Researcher: The target is a head-tail connector protein from Clostridium, possibly just one domain of it: MTNYFRELTLNEAKKHLRVYHDEDDELIKMYINISQSLMDGLVGTNYYYNSKDVEMSKLLQLMYVADMYENSNSFVTSDTQKNKMAINILHLLSLSKPQE

The starting binder is an antibody Fv, numbered sequentially along each chain: VH: DVQLQESGPSLVKPSQTLSLTCSVTGDSITGGIWSWIRKFPGNRLEYMGYVFYNGQAEYNPSLKSRISITRDTSKNQYYLDLNSVTTEDTATYYCANFGLDYWGQGTLVTVSA VL: DIVLTQSPATLSVTPGNSVSLSCRASQSISYSLHWYQQKSHESPRLLIKAASTRMSGIPSRFSGSGSGTDFTLSINSVETEDFGMYFCQQGWSTPFTFGGGTKLEIK

Computed backbone of the complex, before any changes:
Amino acid sequence: MTNYFRELTLNEAKKHLRVYHDEDDELIKMYINISQSLMDGLVGTNYYYNSKDVEMSKLLQLMYVADMYENSNSFVTSDTQKNKMAINILHLLSLSKPQE
Amino acid sequence: DVQLQESGPSLVKPSQTLSLTCSVTGDSITGGIWSWIRKFPGNRLEYMGYVFYNGQAEYNPSLKSRISITRDTSKNQYYLDLNSVTTEDTATYYCANFGLDYWGQGTLVTVSA
Amino acid sequence: DIVLTQSPATLSVTPGNSVSLSCRASQSISYSLHWYQQKSHESPRLLIKAASTRMSGIPSRFSGSGSGTDFTLSINSVETEDFGMYFCQQGWSTPFTFGGGTKLEIK
């Protein structure tokens, strides 16, 4: 099975957040790591083996990072958990199967 | 492999609270999203709600003030409480994961005087 | 809530013949439509996810198609074990909703 996993990059996160300075880089990196662990715990890691689902997971991850950054707390995810698009992506990732 | 099993009373009187337990094996409930669904006589299915690993729950608005979904991570169980039941709540109740690809066997709950 | 309308309510078929089951959504749900089979005294079984992707272990005679609002489950050469209830379910928006079901029965 091919592993298509890729990390969300700091530059992707900063672009999404519209952050153009470097003062929060280490904080944003922490949110990237936390959001990755959160998604993997919620839906498992089968999606790593489906290239389209990996890319879809990055959209969800950006939502989590934005939620954490906006609230200045690493564990505030409530806006994402109520977001219609986020819930749809969570459901699809939960059903992910390796592509072949 | 994840396995889910419903347990609780099969008969509940009107106005009482229906309380069910889902026992999960093969996975930790601290790492997921867990659902309750019911099937009425006549084959109508209703998604009741779900609970996240951190205890945050979301409910079908049709049930909003009557429903509570909670969890106990030390027992690897999650729970359904449905208050103020009527005969219209008679259904087979299922627990399931969020993807709805793993279901318990279901438990029939009858609400009658 | 997104309403899913399944038709027909009952479908009588002789084994060996092919059938199509319809599910229509009250608004676009993209491809977020899933098909379940439920036989008597069993839990629902996921057959097709995301409109067209067959789950592991599901026979190739089952296929799904559609997007947006109109979806079809097709069973090519129905076998006796295929009789039972079929439900569609949308995962586009909470609360998730199910169609009213199609009963597939022997003619």
């Amino acid at each position: 099975m091919t592993n298509y996993f890729r990390e969300l990059t700091l530059n992707e996160a900063k672009k999404h957040l519209r952050v153009y300075h470097d003062e929060d880089d280490e904080l944003i990196k922490m949110y990237i790591n936390i959001s990755q662990s959160l998604m993997d715990g919620l839906v498992g890691t089968n999606y790593y083996y489906n290239s389209k689902d990996v890319e879809m997971s990055k959209l969800l991850q950006l939502m989590y990072v934005a939620d954490m950054y906006e609230n200045s707390n690493s564990f505030v995810t409530s806006d994402t958990q109520k977001n219609k698009m986020a819930i749809n992506i969570l459901h699809l990732l939960s059903l992910s199967k390796p592509q072949e | 492999d994840v396995q889910l099993q419903e347990s609780g009373p099969s008969l509940v009187k009107p106005s009482q609270t229906l309380s069910l337990t889902c026992s999960v094996t093969g996975d930790s409930i601290t790492g997921g999203i867990w659902s309750w669904i019911r099937k009425f006589p006549g084959n109508r299915l209703e998604y009741m709600g779900y609970v996240f690993y951190n205890g945050q729950a979301e409910y079908n608005p049709s049930l909003k003030s009557r429903i509570s979904i909670t969890r106990d991570t030390s027992k690897n169980q999650y729970y359904l409480d449905l208050n103020s039941v009527t005969t219209e709540d008679t259904a087979t109740y299922y627990c399931a994961n969020f993807g709805l690809d793993y279901w318990g066997q279901g438990t029939l709950v009858t609400v009658s005087a | 809530d997104i309403v899913l309308t399944q038709s027909p309510a009952t479908l009588s078929v002789t084994p060996g013949n092919s059938v199509s089951l319809s599910c229509r959504a009250s608004q676009s749900i993209s491809y977020s439509l899933h098909w379940y089979q439920q036989k008597s005294h069993e839990s629902p079984r996921l057959l097709i996810k995301a409109a067209s992707t067959r789950m592991s272990g599901i026979p190739s005679r089952f296929s799904g198609s559609g997007s947006g609002t109109d979806f079809t489950l097709s069973i090519n050469s129905v076998e006796t074990e295929d009789f039972g209830m079929y439900f569609c379910q949308q995962g586009w928006s909470t609360p998730f909703t199910f169609g009213g079901g199609t009963k597939l029965e022997i003619k």

How does it sit on the target?

Modeller: The prediction finds no placement it can trust. Every structure and outcome here comes from a computer model's assessment of the interface, with nothing measured in a lab.

Researcher: How does predicted affinity change with VH F98→Y + VL A50→G + VL Q89→N?

Modeller: It falls, so the starting design stays the running best. The replacements add a hydroxyl in CDR-H3 and shorten side chains in CDR-L2 and CDR-L3. Neither design docks convincingly, so contacts cannot explain the drop.

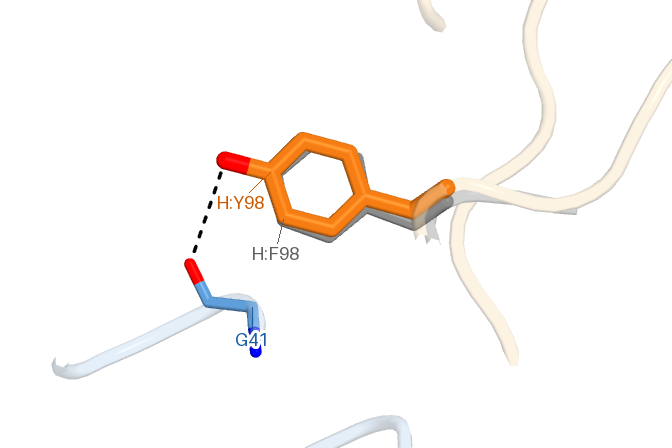
VH F98→Y near target G41, with the old binder laid onto the new pose; in close-ups, old side chains are gray, new ones orange and target residues blue. Throughout, dashed lines are the polar contacts of just the one model drawn; the discussion ignores those that don't recur across predictions.

Researcher: Does VH Y50→T + VH F52→Y + VH E58→Y leave predicted binding intact?

Modeller: No, it impairs it. This mutant rearranges the aromatic side chains of CDR-H2 and removes a negative charge, but its placement is still uncertain, and no single replacement can be blamed.

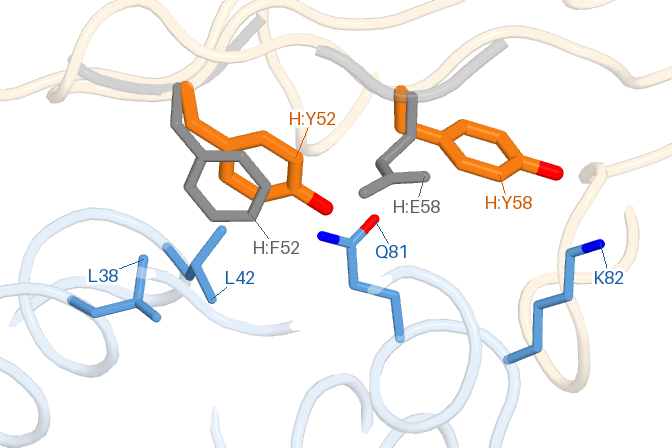
VH F52→Y + VH E58→Y near target L38, L42, Q81 and K82, with the old binder laid onto the new pose.

Researcher: Would VH F52→L be preferred over the running best?

Modeller: Yes, it is predicted to bind better and becomes the running best. The Fv now has a credible pose, with L52 of CDR-H2 resting against target L42. Leucine keeps the position hydrophobic and probably fits this helical surface more easily than a broad, rigid ring.

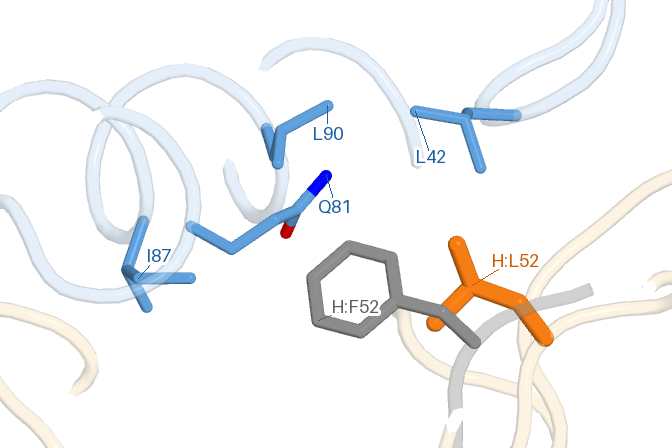
VH F52→L among target L42, Q81, I87 and L90.

Researcher: What happens to predicted affinity with VH Y53→L + VH G99→H + VL S32→D?

Modeller: It falls sharply, and the pose becomes unreliable. In the running best, VH Y53 grazes target L38 and L42, the VH G99 backbone hydrogen-bonds to target H91, and VL S32 hydrogen-bonds to target N88. Histidine could crowd CDR-H3, and aspartate puts a charge into a neutral pairing, but these possibilities cannot be separated from the loss of the tyrosine.

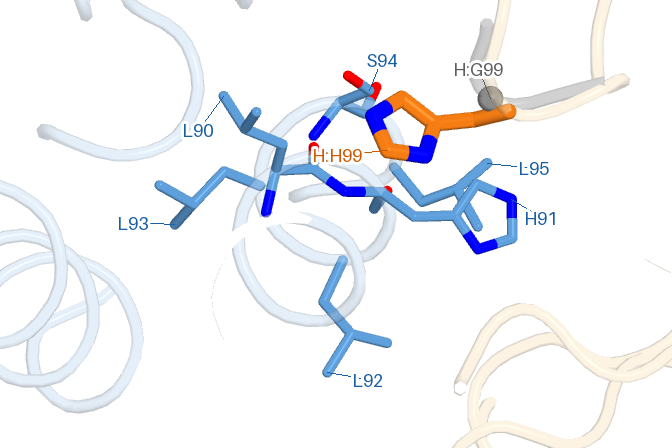
VH G99→H beside target L90 through L95, with the mutant laid onto the earlier pose.

Researcher: Does modelled binding survive VH G32→E?

Modeller: No, it is badly impaired, and the Fv has no dependable placement. G32 in CDR-H1 forms a backbone-to-backbone hydrogen bond with target G41. Two glycines let the chains approach closely, which probably leaves little room for a long, charged side chain.

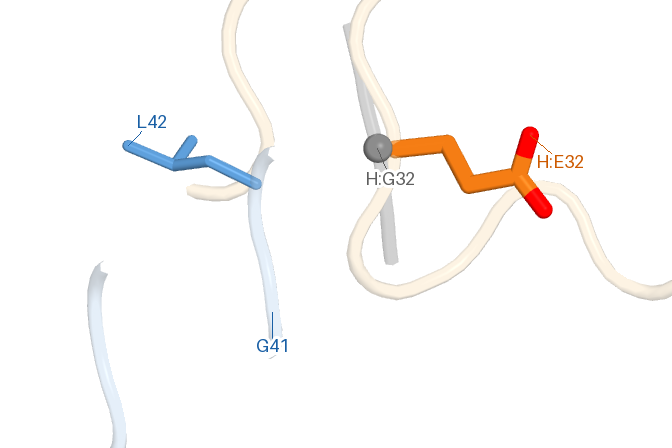
VH G32→E near target G41 and L42, with the mutant laid onto the earlier pose.

Researcher: Would VH G31→R + VH G32→A + VH F98→I engage the target better than the running best?

Modeller: No, the running best is predicted to bind better, and the mutant's pose is uncertain. Beforehand, G31 brushes target G41, G32 bonds to its backbone, and F98 lies against target L90 and H91. Even a methyl might crowd position 32, and isoleucine lacks the flat face that phenylalanine offers, but neither replacement is isolated.

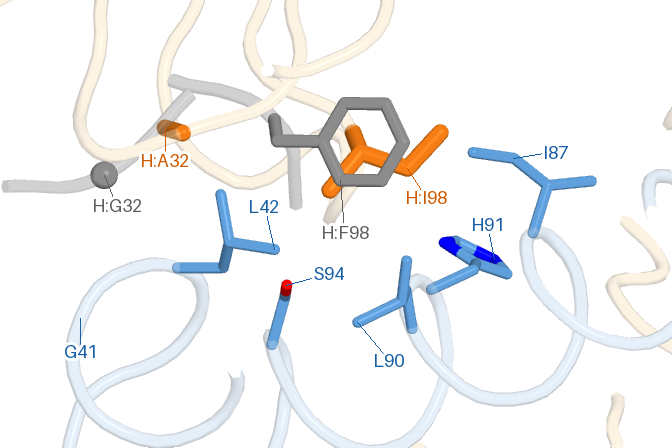
VH F98→I + VH G32→A with target G41, L42, I87, L90, H91 and S94.

Researcher: Describe the change in predicted affinity from VH Y53→I alone.

Modeller: It falls steeply, and the docking is no longer convincing. Y53 makes only light contact with target L38 and L42, which hardly accounts for so large a loss. Hydrophobicity alone seems insufficient here; the tyrosine's reach or shape may matter.

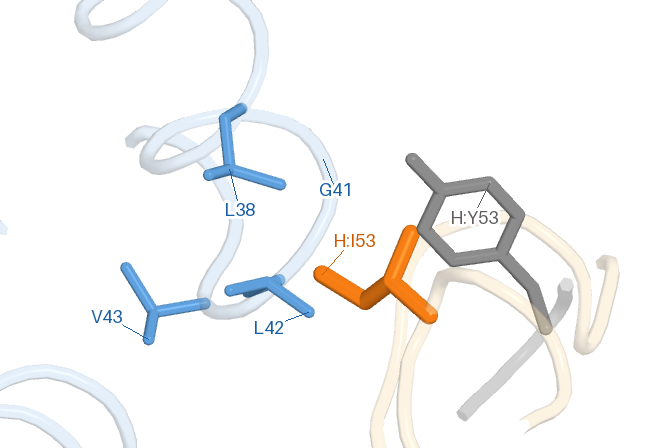
VH Y53→I near target L38, G41, L42 and V43, with the mutant laid onto the earlier pose.

Researcher: Is predicted binding preserved with VL W92→Y?

Modeller: Yes, and it improves, making this the running best. In CDR-L3, W92 presses against target N88, whereas tyrosine just skims K84 and N88, and the VL G91 backbone loses its hydrogen bond to N88. Those contacts do not explain the gain, though a smaller ring may be easier to accommodate beside these polar residues.

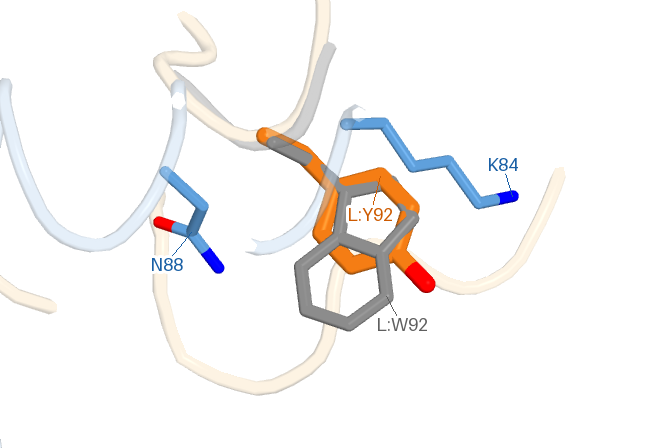
VL W92→Y beside target K84 and N88.

Researcher: Would VH N54→D + VH Q56→N + VL T94→L be preferred over the running best?

Modeller: Yes, it is expected to bind better, and all three replacements carry forward. The two CDR-H2 positions make no consistent target contact before or after. In CDR-L3, threonine only grazes target I87, while leucine settles against it. That hydrophobic pairing is a plausible source of the gain, though this mutant does not isolate it.

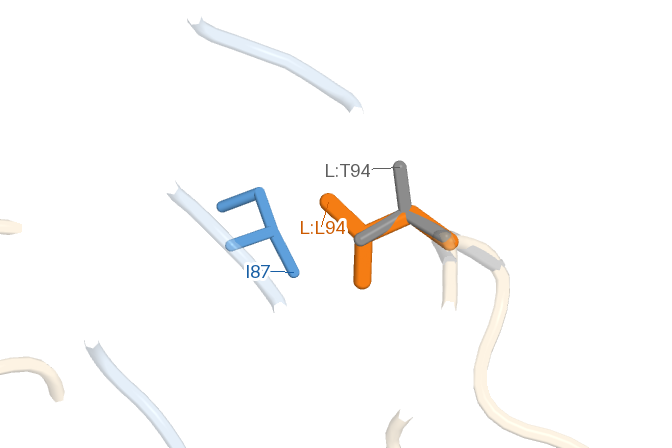
VL T94→L beside target I87.

Researcher: How does predicted affinity respond to VH D101→E?

Modeller: It holds about steady, so the running best keeps aspartate. D101 in CDR-H3 lies against target L95, while the longer glutamate reaches K97 in a target loop and forms a salt bridge. However, hydrogen bonds from VL H34 to target H91 and from the VL R54 backbone to K97 disappear. The gains and losses may cancel.

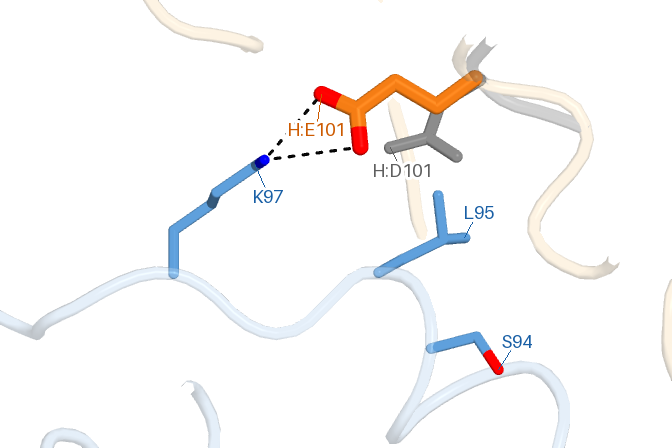
VH D101→E near target S94, L95 and K97.

Researcher: Does VL G91→E leave modelled binding intact?

Modeller: No, it impairs it severely and leaves the placement in doubt. G91 in CDR-L3 sits just within reach of target I87, N88 and H91. Glutamate probably brings too much bulk, and a charge that is costly to bury, against this helix.

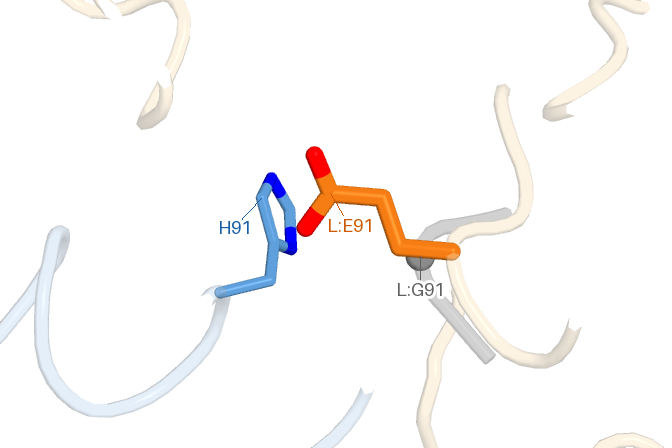
VL G91→E near target H91, with the mutant laid onto the earlier pose.

Researcher: Would VH G31→L be favored over the running best?

Modeller: No, the running best has the higher predicted affinity. Leucine turns a glancing CDR-H1 contact with target G41 into a firmer one, while VH E58 comes against target K82 and VL L46 against target L95. The contacts do not explain the decline, and a larger interface need not be a better one.

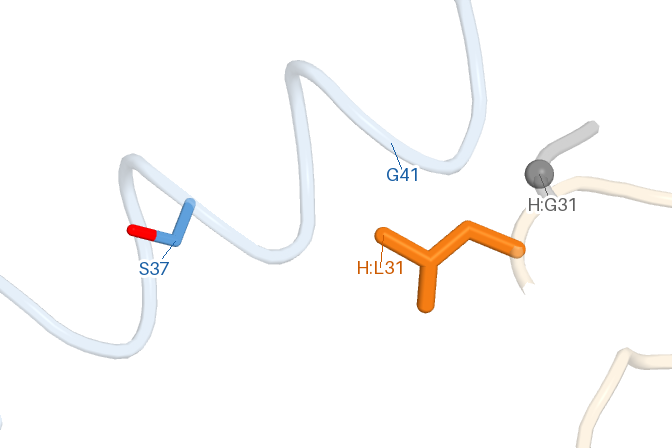
VH G31→L near target S37 and G41.

Researcher: What does VH L52→F + VL R54→Y + VL Y92→Q do to predicted affinity?

Modeller: It falls a long way, with no trustworthy pose left. In the running best, VH L52 rests against target L42, the backbone of VL R54 in CDR-L2 bonds to target K97, and VL Y92 skims target K84 and N88. Restoring phenylalanine reverses an earlier gain, making it a suspect, but the VL replacements may contribute too.

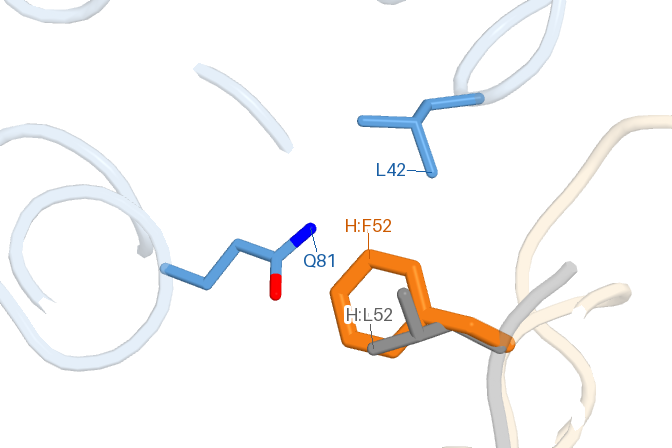
VH L52→F near target L42 and Q81.

Researcher: Does predicted binding withstand VL L94→Q?

Modeller: No, it suffers greatly, and the Fv cannot be placed reliably. Glutamine is roughly leucine's size but sets a polar amide where leucine meets target I87. Together with the lighter contact made by threonine, this suggests that the position needs a substantial hydrophobic side chain.

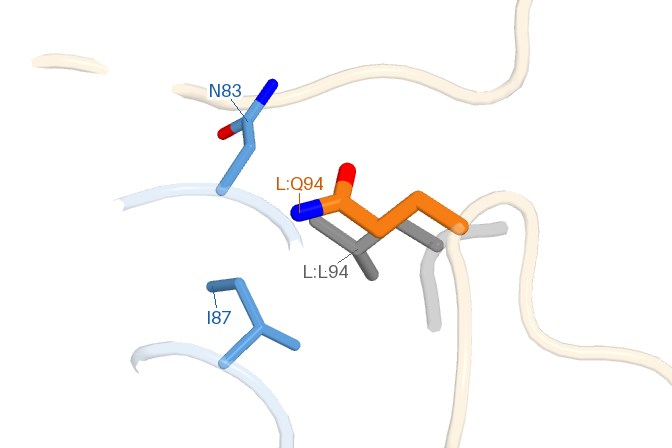
VL L94→Q near target N83 and I87, with the mutant laid onto the earlier pose.

Researcher: Would VH G32→N + VH Y53→F + VL Y92→W be preferred over the running best?

Modeller: No, the running best is predicted to bind far better, and the mutant's docking is uncertain. It adds a side chain at VH G32, whose backbone bonds to target G41, and removes the hydroxyl from VH Y53, by now snug against target L38 and L42. It also restores the less favored tryptophan where VL Y92 skims target K84 and N88. Any of these could matter, so the hydroxyl's own role remains unknown.

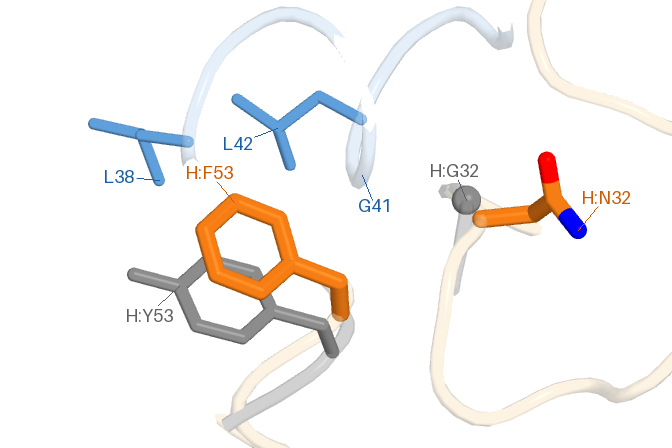
VH Y53→F + VH G32→N near target L38, G41 and L42, with the mutant laid onto the earlier pose.

Researcher: Describe the change in predicted affinity from VH G31→R + VH E58→Y + VH D101→E.

Modeller: It rises greatly, and this becomes the running best. R31, like the glycine, only brushes target G41. Y58 lies against target K82, where glutamate had no consistent contact, and the VH A57 backbone gains a hydrogen bond to K82. An aromatic ring can suit lysine's long hydrocarbon stem. E101 trades contact with target L95 for the K97 salt bridge, while the VL R54 backbone bond to K97 is lost.

D101→E alone is about neutral, and the other two appear in earlier losing combinations, so the gain may depend on context and belongs to the set.

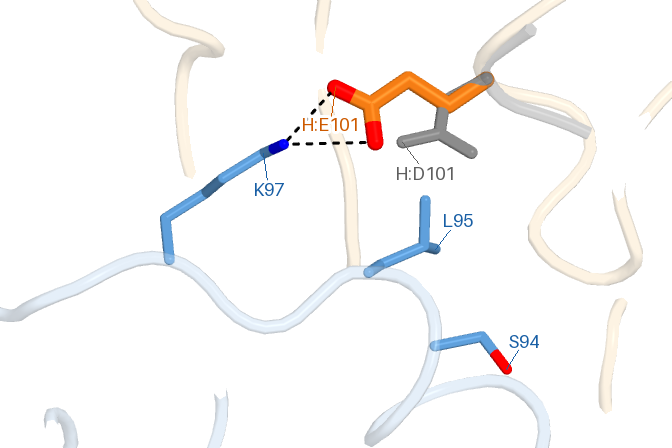
VH D101→E with target S94, L95 and K97.

Researcher: Does VH L100→Q leave predicted binding intact?

Modeller: No, it weakens it greatly. Both side chains only graze target H91, but other contacts shift. VH E101 nestles against target K97, and VL H34 and L46 against target L95, while VH A57 and Y58 let go of target K82 and VH F98 leaves target I87. Leucine may support CDR-H3 in a way that polar glutamine cannot.

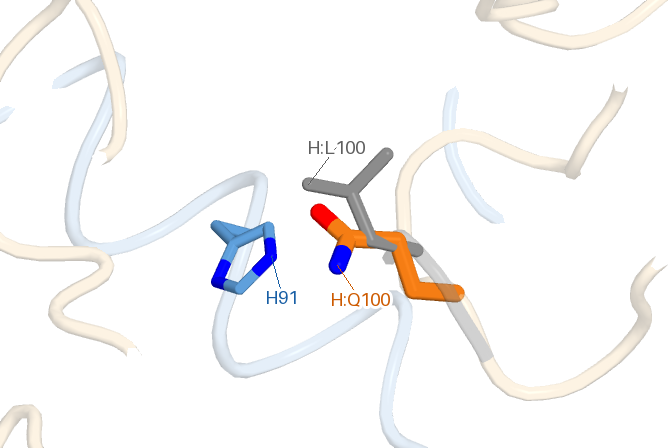
VH L100→Q beside target H91.

Researcher: Which design is best overall?

Modeller: The one carrying VH G31→R + VH F52→L + VH N54→D + VH Q56→N + VH E58→Y + VH D101→E + VL W92→Y + VL T94→L. It has a well-supported modelled interface and is predicted to bind far better than the start.

Its sequence is: VH: DVQLQESGPSLVKPSQTLSLTCSVTGDSITRGIWSWIRKFPGNRLEYMGYVLYDGNAYYNPSLKSRISITRDTSKNQYYLDLNSVTTEDTATYYCANFGLEYWGQGTLVTVSA VL: DIVLTQSPATLSVTPGNSVSLSCRASQSISYSLHWYQQKSHESPRLLIKAASTRMSGIPSRFSGSGSGTDFTLSINSVETEDFGMYFCQQGYSLPFTFGGGTKLEIK

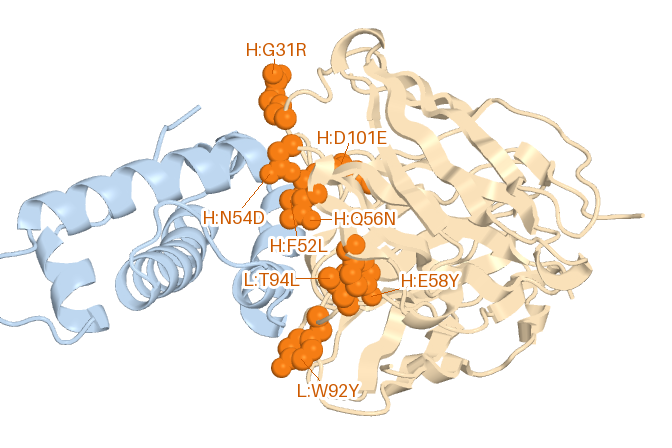
The whole final complex, with the target pale blue, the binder pale orange and side chains that differ from the start as orange spheres.

Researcher: What does this target want from a binder?

Modeller: The predictions favor hydrophobic cover for its helical surface, with polar contacts alongside. VH I33, L52 and Y53 cover target L42. VL L94, VL F96 and VH F98 meet target I87, with both rings also against H91 and F98 reaching L90.

They favor glycine at close approaches: VH G32, bonded to the target G41 backbone, VL G91, and possibly VH G99, whose backbone bonds to target H91. VL S32 hydrogen-bonds to target N88, and framework VL K49 to the target L95 backbone. The target's lysines take tyrosines, VH Y58 at K82 and VL Y92 at K84, and an acid, VH E101 at K97, although that salt bridge brings no clear gain alone.

The predictions argue against glutamate at VH 32 or VL 91, glutamine at VL 94 or VH 100, leucine at VH 31, isoleucine at VH 53, and the bulkier phenylalanine at VH 52 or tryptophan at VL 92.